# Designing a minibinder against the reductase FabG

The target is 3-oxoacyl-[acyl-carrier-protein] reductase (FabG) from Flavonifractor.

Target sequence: MALMSKAAIVTGAAQGIGKAIAARLVKDGMRVAIVDINQEAAVAAAEELAGQYGADTMAVQCDVSQEEQVNIAVQKVLERFGTVDVLVNNAGILSLKKPFVEYTKADWDKIFGINFMGDVFFCKALIPTMKEKKSGRIINMASQSAETGGLAASPIYAASKAAVWCMTKSLAGEMGPYQVTVNAVAPGYIMTEMTRNAGYRDDMVPMKRLGTPEDVADVVGFLASEDSRYVTGMIVDINGGTVMR

Starting binder, 70 residues: SEELRRELAETEEHLAELQAFANEAYENPGSPPAPILGNAGDSEILLNEIDALMIRIEELKREIAEAEAQ

Predicted structure:
């Protein structure tokens, strides 16, 4: 078989940061699977990226909280691309703070099922392939709320992101002997159409501008590349200096 | 001042819109984002924008209190 370009899965990739990440990986020459619960949006994003960059893309509908659906999605990508070299676990859902006693078990199950177990399921499905190849990149979406407890974020959201942070470090240790890196990113204030007309941005961050989806995608691209081969177990803040460790 | 109170009202309205979108997305995962949000449908982007607006609102309230005490 001829040498094939690297293949990536990006979850939650039909829009926003996930789509920007998929675009960056496509520009780097990768084949990219757009995984999203919204099938129509995933197909549109995959076709847009294929048309814009001449790339080999595919769309896969998947509710990441359902392990059977994750296994089916990974199998489809493996059948089409033959491998997966890069996994970006970007799918997630936000919940906002309310009185603690008002959260039900169903609230906890919903957020953890998507934000944490979805990452677990994709890692479980792809780790055997990456171990066999002794090559791979796993990049998770962390959050500053995992460290702070959150301002607007619910304690469930914050706890789910702390679980992702902890899992990232644990997997990095296990995968190191196999030359697979496991990292996460935590974006800060990202410019949107809604924030363009706010004069507030000069005071929000030391860099005196809001971030863009491309600022996040470029760091993910670095973490997916050979240049990051010695970076593992990191939570990389992408926030223009608003939080420093 | 009048300018500060206008900014506060606009910022509060913007916050309410983002909170409503976050609650809708929570109830209906995978729904298309509201057109007004553009590419702001990501959980981390939305969260950080809501945080920034909450911080700005508290700053504006303090500035208004300081201006009116003089």
């Amino acid at each position: 078989m001829a040498l094939m370009s690297k293949a990536a899965i990006v979850t939650g990739a039909a829009q926003g940061i996930g789509k920007a990440i998929a675009a960056r990986l496509v520009k780097d020459g990768m084949r990219v699977a757009i995984v999203d619960i919204n099938q129509e949006a995933a197909v549109a994003a995959a076709e847009e990226l294929a048309g814009q960059y001449g790339a080999d893309t595919m769309a896969v509908q998947c509710d990441v909280s359902q392990e059977e659906q994750v296994n089916i999605a990974v199998q489809k990508v493996l059948e089409r691309f033959g491998t997966v070299d890069v996994l970006v676990n970007n799918a997630g859902i936000l919940s906002l703070k309310k009185p603690f006693v008002e959260y039900t078990k169903a609230d906890w199950d919903k957020i953890f099922g998507i934000n944490f177990m979805g990452d677990v399921f994709f890692c479980k499905a792809l780790i055997p392939t990456m171990k066999e190849k002794k090559s791979g990149r796993i990049i998770n979406m962390a959050s500053q709320s995992a460290e702070t407890g959150g301002l607007a974020a619910s304690p469930i959201y914050a706890a789910s992101k702390a679980a992702v942070w902890c899992m990232t470090k644990s997997l990095a240790g296990e995968m190191g002997p196999y030359q697979v890196t496991v990292n996460a990113v935590a974006p800060g204030y990202i410019m949107t159409e809604m924030t363009r007309n706010a004069g507030y941005r000069d005071d929000m961050v030391p860099m005196k501008r809001l971030g863009t989806p491309e600022d996040v995608a470029d760091v993910v691209g670095f973490l997916a590349s050979e240049d990051s081969r010695y970076v593992t177990g990191m939570i990389v803040d992408i926030n223009g200096g608003t939080v420093m460790r | 001042s009048e300018e500060l109170r206008r900014e506060l009202a606009e910022t509060e309205e913007h916050l309410a819109e983002l909170q409503a979108f976050a609650n809708e997305a929570y109830e209906n995962p995978g729904s298309p984002p509201a057109p007004i949000l553009g590419n702001a449908g990501d959980s981390e982007i939305l969260l950080n924008e809501i945080d920034a607006l909450m911080i700005r609102i508290e700053e504006l309230k303090r500035e208004i209190a300081e201006a009116e005490a003089q």

Every structure and every binding outcome described here is the output of a structure prediction model; none has been measured in an assay.

## The far end of helix 3

Trial 1 evaluates Met54→Val on the starting design, which is the first running best. This binder is predicted to bind about as strongly as the running best, so Met54 stays. Met54 sits late in the binder's helix 3, where it packs against the target's Leu151 and Ala152. Val54 keeps Leu151 but loses Ala152. Both side chains are hydrophobic, which may be why the shorter one costs so little.

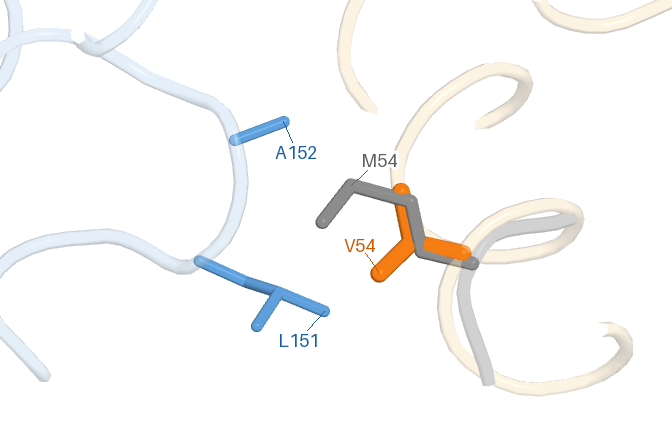
Close-up of Met54→Val beside the target's Leu151 and Ala152, with the old side chain in gray, the new one in orange and the target's residues in blue. Throughout, dashed lines are the polar contacts of just the one model drawn; the description keeps to bonds found in a majority of the models.

## The start of helix 3

Trial 2 combines Gly41→Ala + Ser43→Gln. Basically, the pair pushes predicted binding upward, and both changes are carried forward. Gly41 hardly meets the target, whereas Ala41 packs on the target's Ile17 and its backbone hydrogen-bonds to Asn90. Ser43 hydrogen-bonds to the backbone of Gly92, Ile93 and Leu94; Gln43 keeps only the Leu94 bond, along with packing on Ile93 and Leu94. Nearby, the binder's Asn39 gains side-chain hydrogen bonds to Asn90 and to the backbone of Gln15, and Ala40 gains a backbone-to-backbone bond with Asn90. Some outlying contacts disappear, including His14 on Met194. The new contacts around Asn90 plausibly explain the gain, but the trial cannot divide the credit between the two changes.

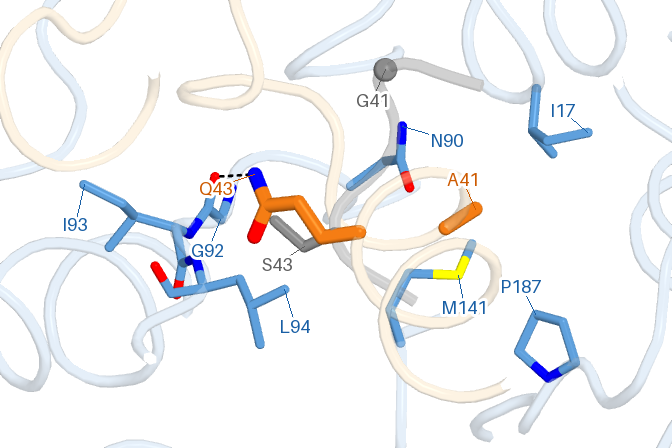
Close-up of Gly41→Ala + Ser43→Gln, with the target's Ile17, Asn90, Gly92, Ile93, Leu94, Met141 and Pro187.

Trial 3 tests Asn39→Tyr + Asp42→Ala. The predicted outcome for engagement of the target is a large loss, and neither change is kept. In the running best, Asn39 holds Asn90 and the backbone of Gln15, while Asp42 packs on Gly16 and Ile17 and hydrogen-bonds to the backbone of Ile17. Tyr39 turns up against Pro213 instead, and Ala42 keeps only Gly16. The whole binder shifts, and Ala40 loses its contacts with Asn90 and Met141. Both replacements give up polar side chains that were hydrogen-bonding, a likely cause of the loss, though their shares remain unknown.

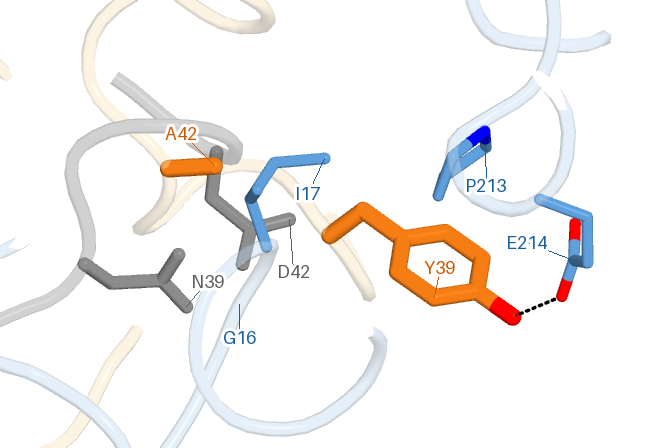
Close-up of Asn39→Tyr + Asp42→Ala, the old binder laid onto the new pose, with the target's Gly16, Ile17, Pro213 and Glu214.

Trial 4 makes a single change, Ala41→Asp. What happens to predicted binding is that it goes down, so Ala41 stays. Asp41 hydrogen-bonds to the target's Gln15 and packs on it, but the packing on Ile17 and the backbone bond to Asn90 are gone. Asn39 also loses both of its hydrogen bonds, and Ala40 its bond with Asn90. A charged side chain is probably a poor substitute for a small nonpolar one beside Ile17, and the new bond to Gln15 does not make up the difference.

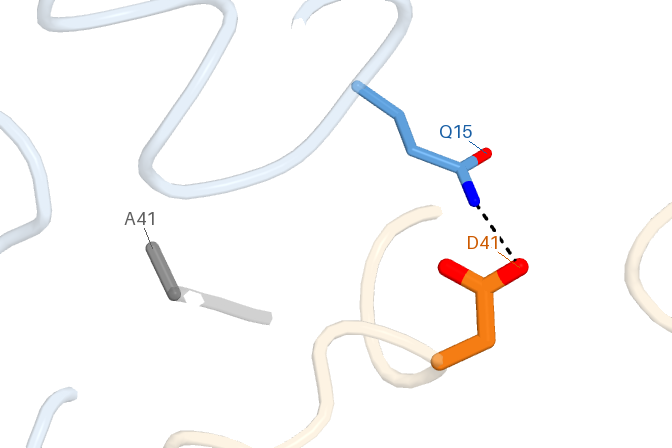
Close-up of Ala41→Asp, the old binder laid onto the new pose, with the target's Gln15.

## Both ends of helix 3

Trial 5 turns to Arg56→Val, near the end of helix 3. The binder bearing this change is predicted to stick to the target about as well as the running best, and Arg56 is retained. Arg56 packs on Tyr200; Val56 packs on the neighboring Gly199 and Arg201. One modest contact replaces another, which suggests that this position does not depend on a long, charged side chain.

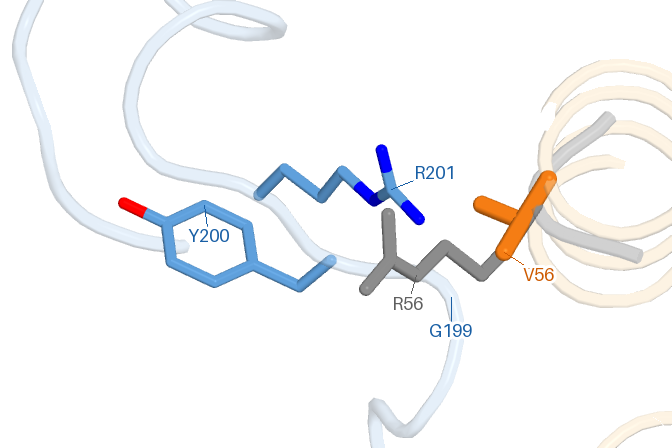
Close-up of Arg56→Val, with the target's Gly199, Tyr200 and Arg201.

Trial 6 evaluates Asp42→Thr + Gln43→Ile. This binder is predicted to bind far more weakly than the running best, and both changes are dropped. Thr42 scarcely reaches Gly16 and Ile17 and loses Asp42's bond to the backbone of Ile17. Ile43 still packs on Ile93 and Leu94 and adds Tyr157, but it cannot replace Gln43's hydrogen bond to the backbone of Leu94. Ala41 also loses its bond to Asn90. The likely problem is lost polar contact, which the extra hydrophobic packing does not offset; the two changes are not separated.

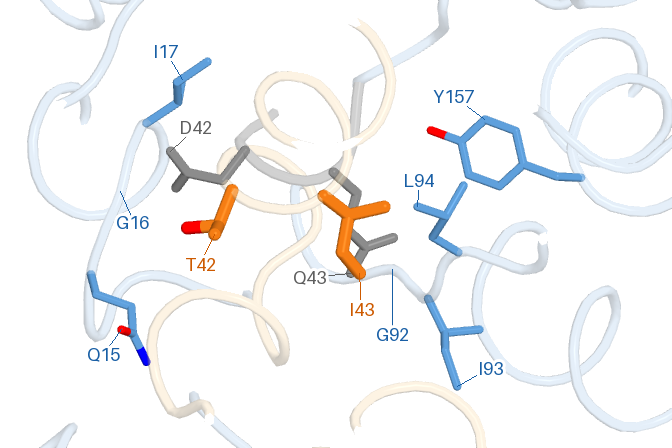
Close-up of Asp42→Thr + Gln43→Ile, with the target's Gln15, Gly16, Ile17, Gly92, Ile93, Leu94 and Tyr157.

Trial 7 pairs Asp42→Ala + Arg56→Glu. Basically, this pushes predicted binding downward, and the running best stands. Ala42 has no steady contact with the target, so the packing and hydrogen bond at Gly16 and Ile17 vanish. Glu56 still packs on Tyr200 and gains a salt bridge with Arg201. Since that end of the helix gains a contact, the loss of Asp42 is the likelier cause, although the pair does not prove it.

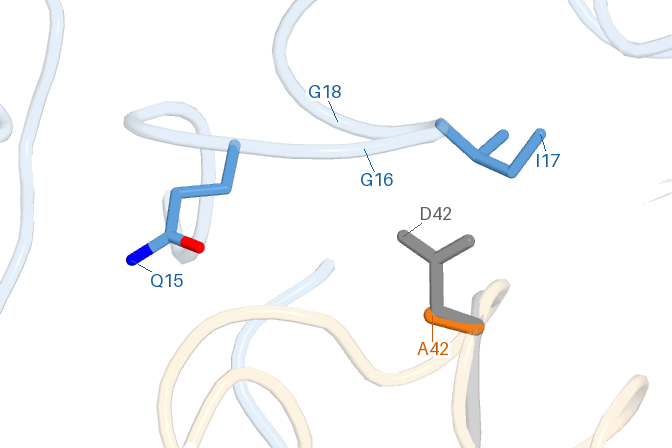
Close-up of Asp42→Ala, with the target's Gln15, Gly16, Ile17 and Gly18.

## Helix 1 and the middle of helix 3

Trial 8 joins Tyr26→Arg + Ala41→Ser. The predicted outcome for engagement of the target is a loss, and neither change is adopted. Tyr26, in helix 1, packs on Ile93, Ser95, Lys110 and Ile111, and its side chain hydrogen-bonds to Asp107. Arg26 keeps Ser95, Ile111 and the backbone bond to Lys110, but not the bond to Asp107. Ser41 bonds to Gln15 and gives up Ile17 and Asn90. The pose shifts and Asn39 loses its hydrogen bonds. Placing a positive charge near Lys110 may contribute, but the cost cannot be assigned to one position.

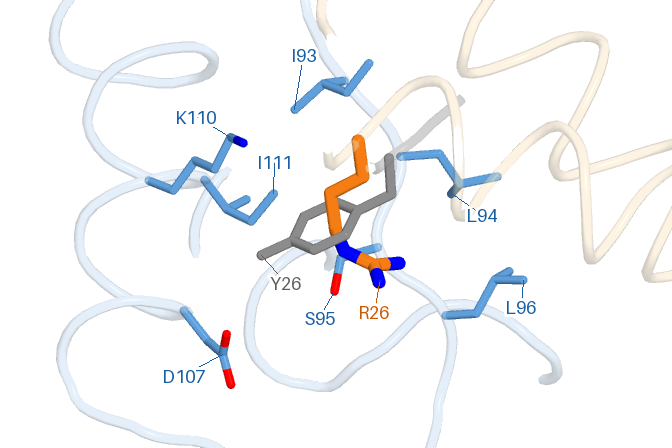
Close-up of Tyr26→Arg, with the target's Ile93, Leu94, Ser95, Leu96, Asp107, Lys110 and Ile111.

Trial 9 tries Glu44→Arg + Asn48→Met. What happens to predicted binding is that it goes down steeply, so Glu44 and Asn48 remain. Glu44 hydrogen-bonds to Ser143, Tyr157 and the backbone of Gln144. Arg44 bonds to Asn90 instead and lies close to Lys161, a like charge. Met48 still packs on Gly188 and Tyr189 but lacks Asn48's bonds to the backbone of Pro187 and Gly188. The pose shifts as well. Repulsion between Arg44 and Lys161 is a reasonable suspect, with the lost bonds of Asn48 as another.

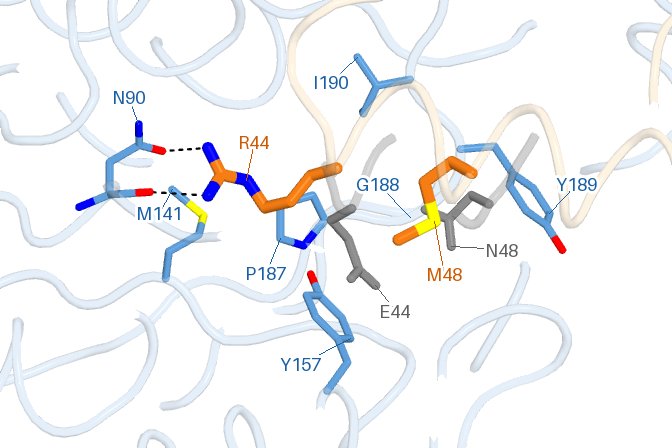
Close-up of Glu44→Arg + Asn48→Met, with the target's Asn90, Met141, Tyr157, Pro187, Gly188, Tyr189 and Ile190.

Trial 10 examines Glu44→Pro + Glu49→Gln. The binder bearing both is predicted to stick to the target far worse than the running best, and neither is carried forward. Pro44 loses every hydrogen bond that Glu44 makes and packs on Ile17 instead. Gln49 gives up the salt bridge with Arg201 but hydrogen-bonds to Thr195 and packs on Met191 and Thr195. The binder shifts, and Asn39 again loses its bonds. Proline cannot supply Glu44's polar contacts, a probable source of harm, though the pair leaves this unproven.

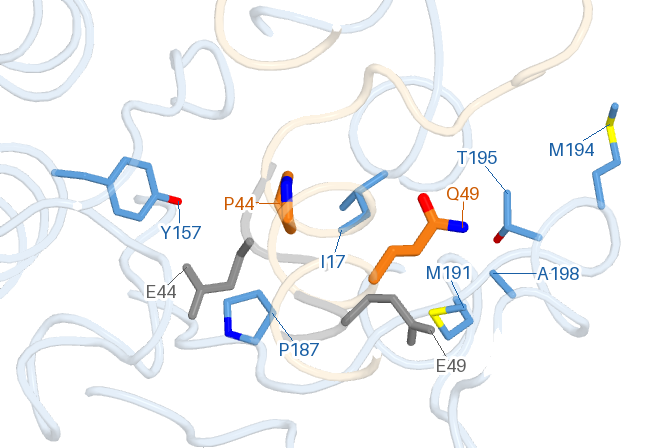
Close-up of Glu44→Pro + Glu49→Gln, with the target's Ile17, Tyr157, Pro187, Met191, Met194, Thr195 and Ala198.

Trial 11 evaluates Leu18→Ala + Tyr26→Val. This binder is predicted to bind more weakly than the running best, which is left as it was. Leu18 only grazes Met194, and Ala18 has no steady contact. Val26 packs on Ile93 alone, losing Ser95, Lys110, Ile111 and the hydrogen bond to Asp107, while its backbone still bonds to Lys110. Valine is smaller than tyrosine and has no hydroxyl, so the change at position 26 looks the more costly, without being isolated.

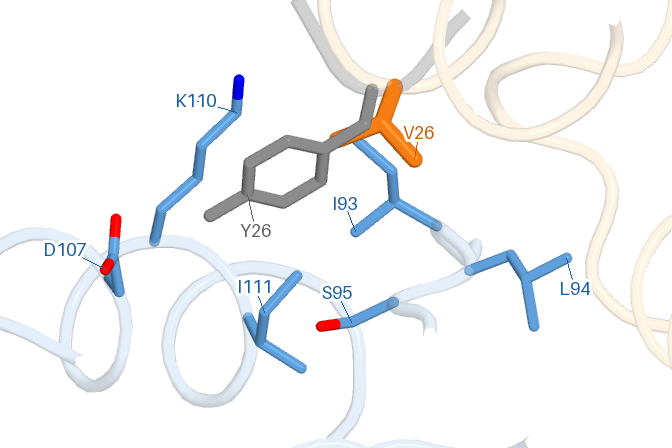
Close-up of Tyr26→Val, with the target's Ile93, Leu94, Ser95, Asp107, Lys110 and Ile111.

## Position 49, near Thr195 and Arg201

Trial 12 tests Glu49→Pro alone. Basically, it pushes predicted binding sharply downward, and Glu49 stays. Glu49 packs on Thr195 and Arg201 and forms a salt bridge with Arg201; Pro49 has no steady contact. The binder's Glu59 picks up a salt bridge with Arg201, but Asn39 and Ala40 lose their bonds with Asn90. Proline generally fits poorly inside a helix, which may explain why the effects spread beyond position 49.

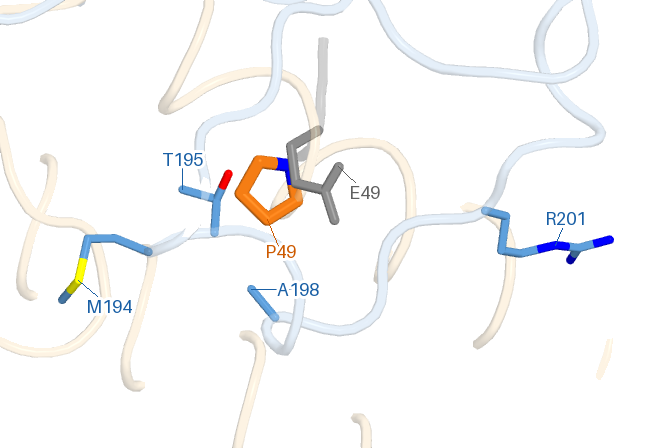
Close-up of Glu49→Pro, with the target's Met194, Thr195, Ala198 and Arg201.

Trial 13 places a different residue there, Glu49→Ile. The predicted outcome for engagement of the target is essentially no change, and Glu49 is kept. Ile49 loses the salt bridge with Arg201 but packs on Thr195 and Ala198. Hydrophobic packing apparently compensates for the lost charge pairing, so the salt bridge does not seem essential.

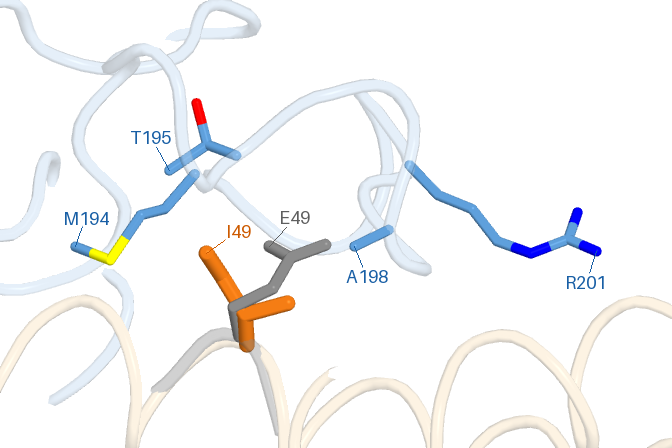
Close-up of Glu49→Ile, with the target's Met194, Thr195, Ala198 and Arg201.

## Helix 2 and helix 1

Trial 14 changes helix 2 with Pro35→Phe. What happens to predicted binding is that it goes up, and Phe35 joins the running best. Pro35 hardly touches Gln15. Phe35 packs on Gln15, Asn38 and the target's own Ala41, and its backbone hydrogen-bonds to Gln15. Gly30's backbone bond to Asn38 and Leu46's packing on Leu94 are lost. The larger aromatic side chain probably helps by covering more of the target's surface.

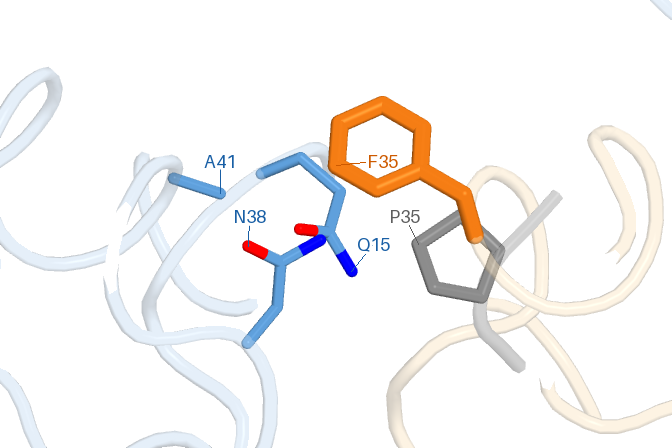
Close-up of Pro35→Phe, with the target's Gln15, Asn38 and Ala41.

Trial 15 returns to helix 1 with Phe21→Leu + Tyr26→Phe. The binder bearing this pair is predicted to stick to the target worse than the running best, so both original residues stay. Leu21 still packs on Met194. Phe26 keeps all of Tyr26's packing and its backbone bond to Lys110, but loses the hydrogen bond to Asp107. Asn39 also loses its bonds to Asn90 and the backbone of Gln15. The missing tyrosine hydroxyl is a plausible contributor, but Phe21→Leu may matter too.

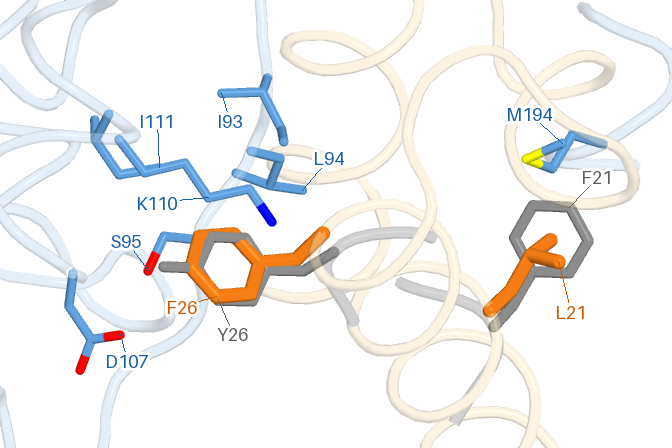
Close-up of Phe21→Leu + Tyr26→Phe, with the target's Ile93, Leu94, Ser95, Asp107, Lys110, Ile111 and Met194.

The best design overall is the one from trial 14, carrying Gly41→Ala, Ser43→Gln and Pro35→Phe. It is predicted to bind far better than the starting design.

Final binder: SEELRRELAETEEHLAELQAFANEAYENPGSPPAFILGNAADQEILLNEIDALMIRIEELKREIAEAEAQ

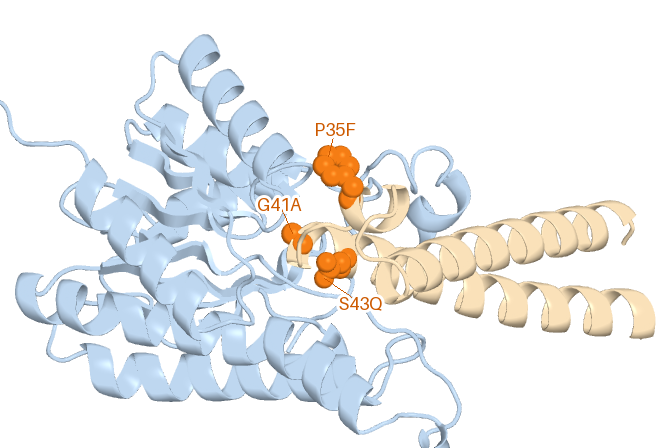
The whole final complex, with the target in pale blue, the binder in pale orange and the side chains that differ from the start as orange spheres.

## What this target wants from a binder

The predictions favor a compact, partly polar start to helix 3. Position 41 suits a small nonpolar alanine: aspartate does worse alone, and serine does worse in a pair. Asn39 should keep its bonds to Asn90 and the Gln15 backbone; every trial that breaks one or both ranks lower, although other trials rank lower with them intact. Asp42 appears valuable beside Gly16 and Ile17, since all three pairs that remove it lose ground. Gln43 belongs to a pair that gains, and isoleucine there belongs to one that loses.

In the middle of the helix, an acidic Glu44 facing Ser143 and Tyr157 and a polar Asn48 facing Pro187 and Gly188 are favored, though neither has been tested alone. Position 49 accepts glutamate or isoleucine, but proline should be avoided. Positions 54 and 56 tolerate valine.

On helix 1, Tyr26 offers both an aromatic ring and a hydroxyl near Asp107. Arginine, valine and phenylalanine all accompany losses there, always alongside a second change. On helix 2, a large aromatic residue at position 35 is favored over proline for covering Gln15 and Asn38.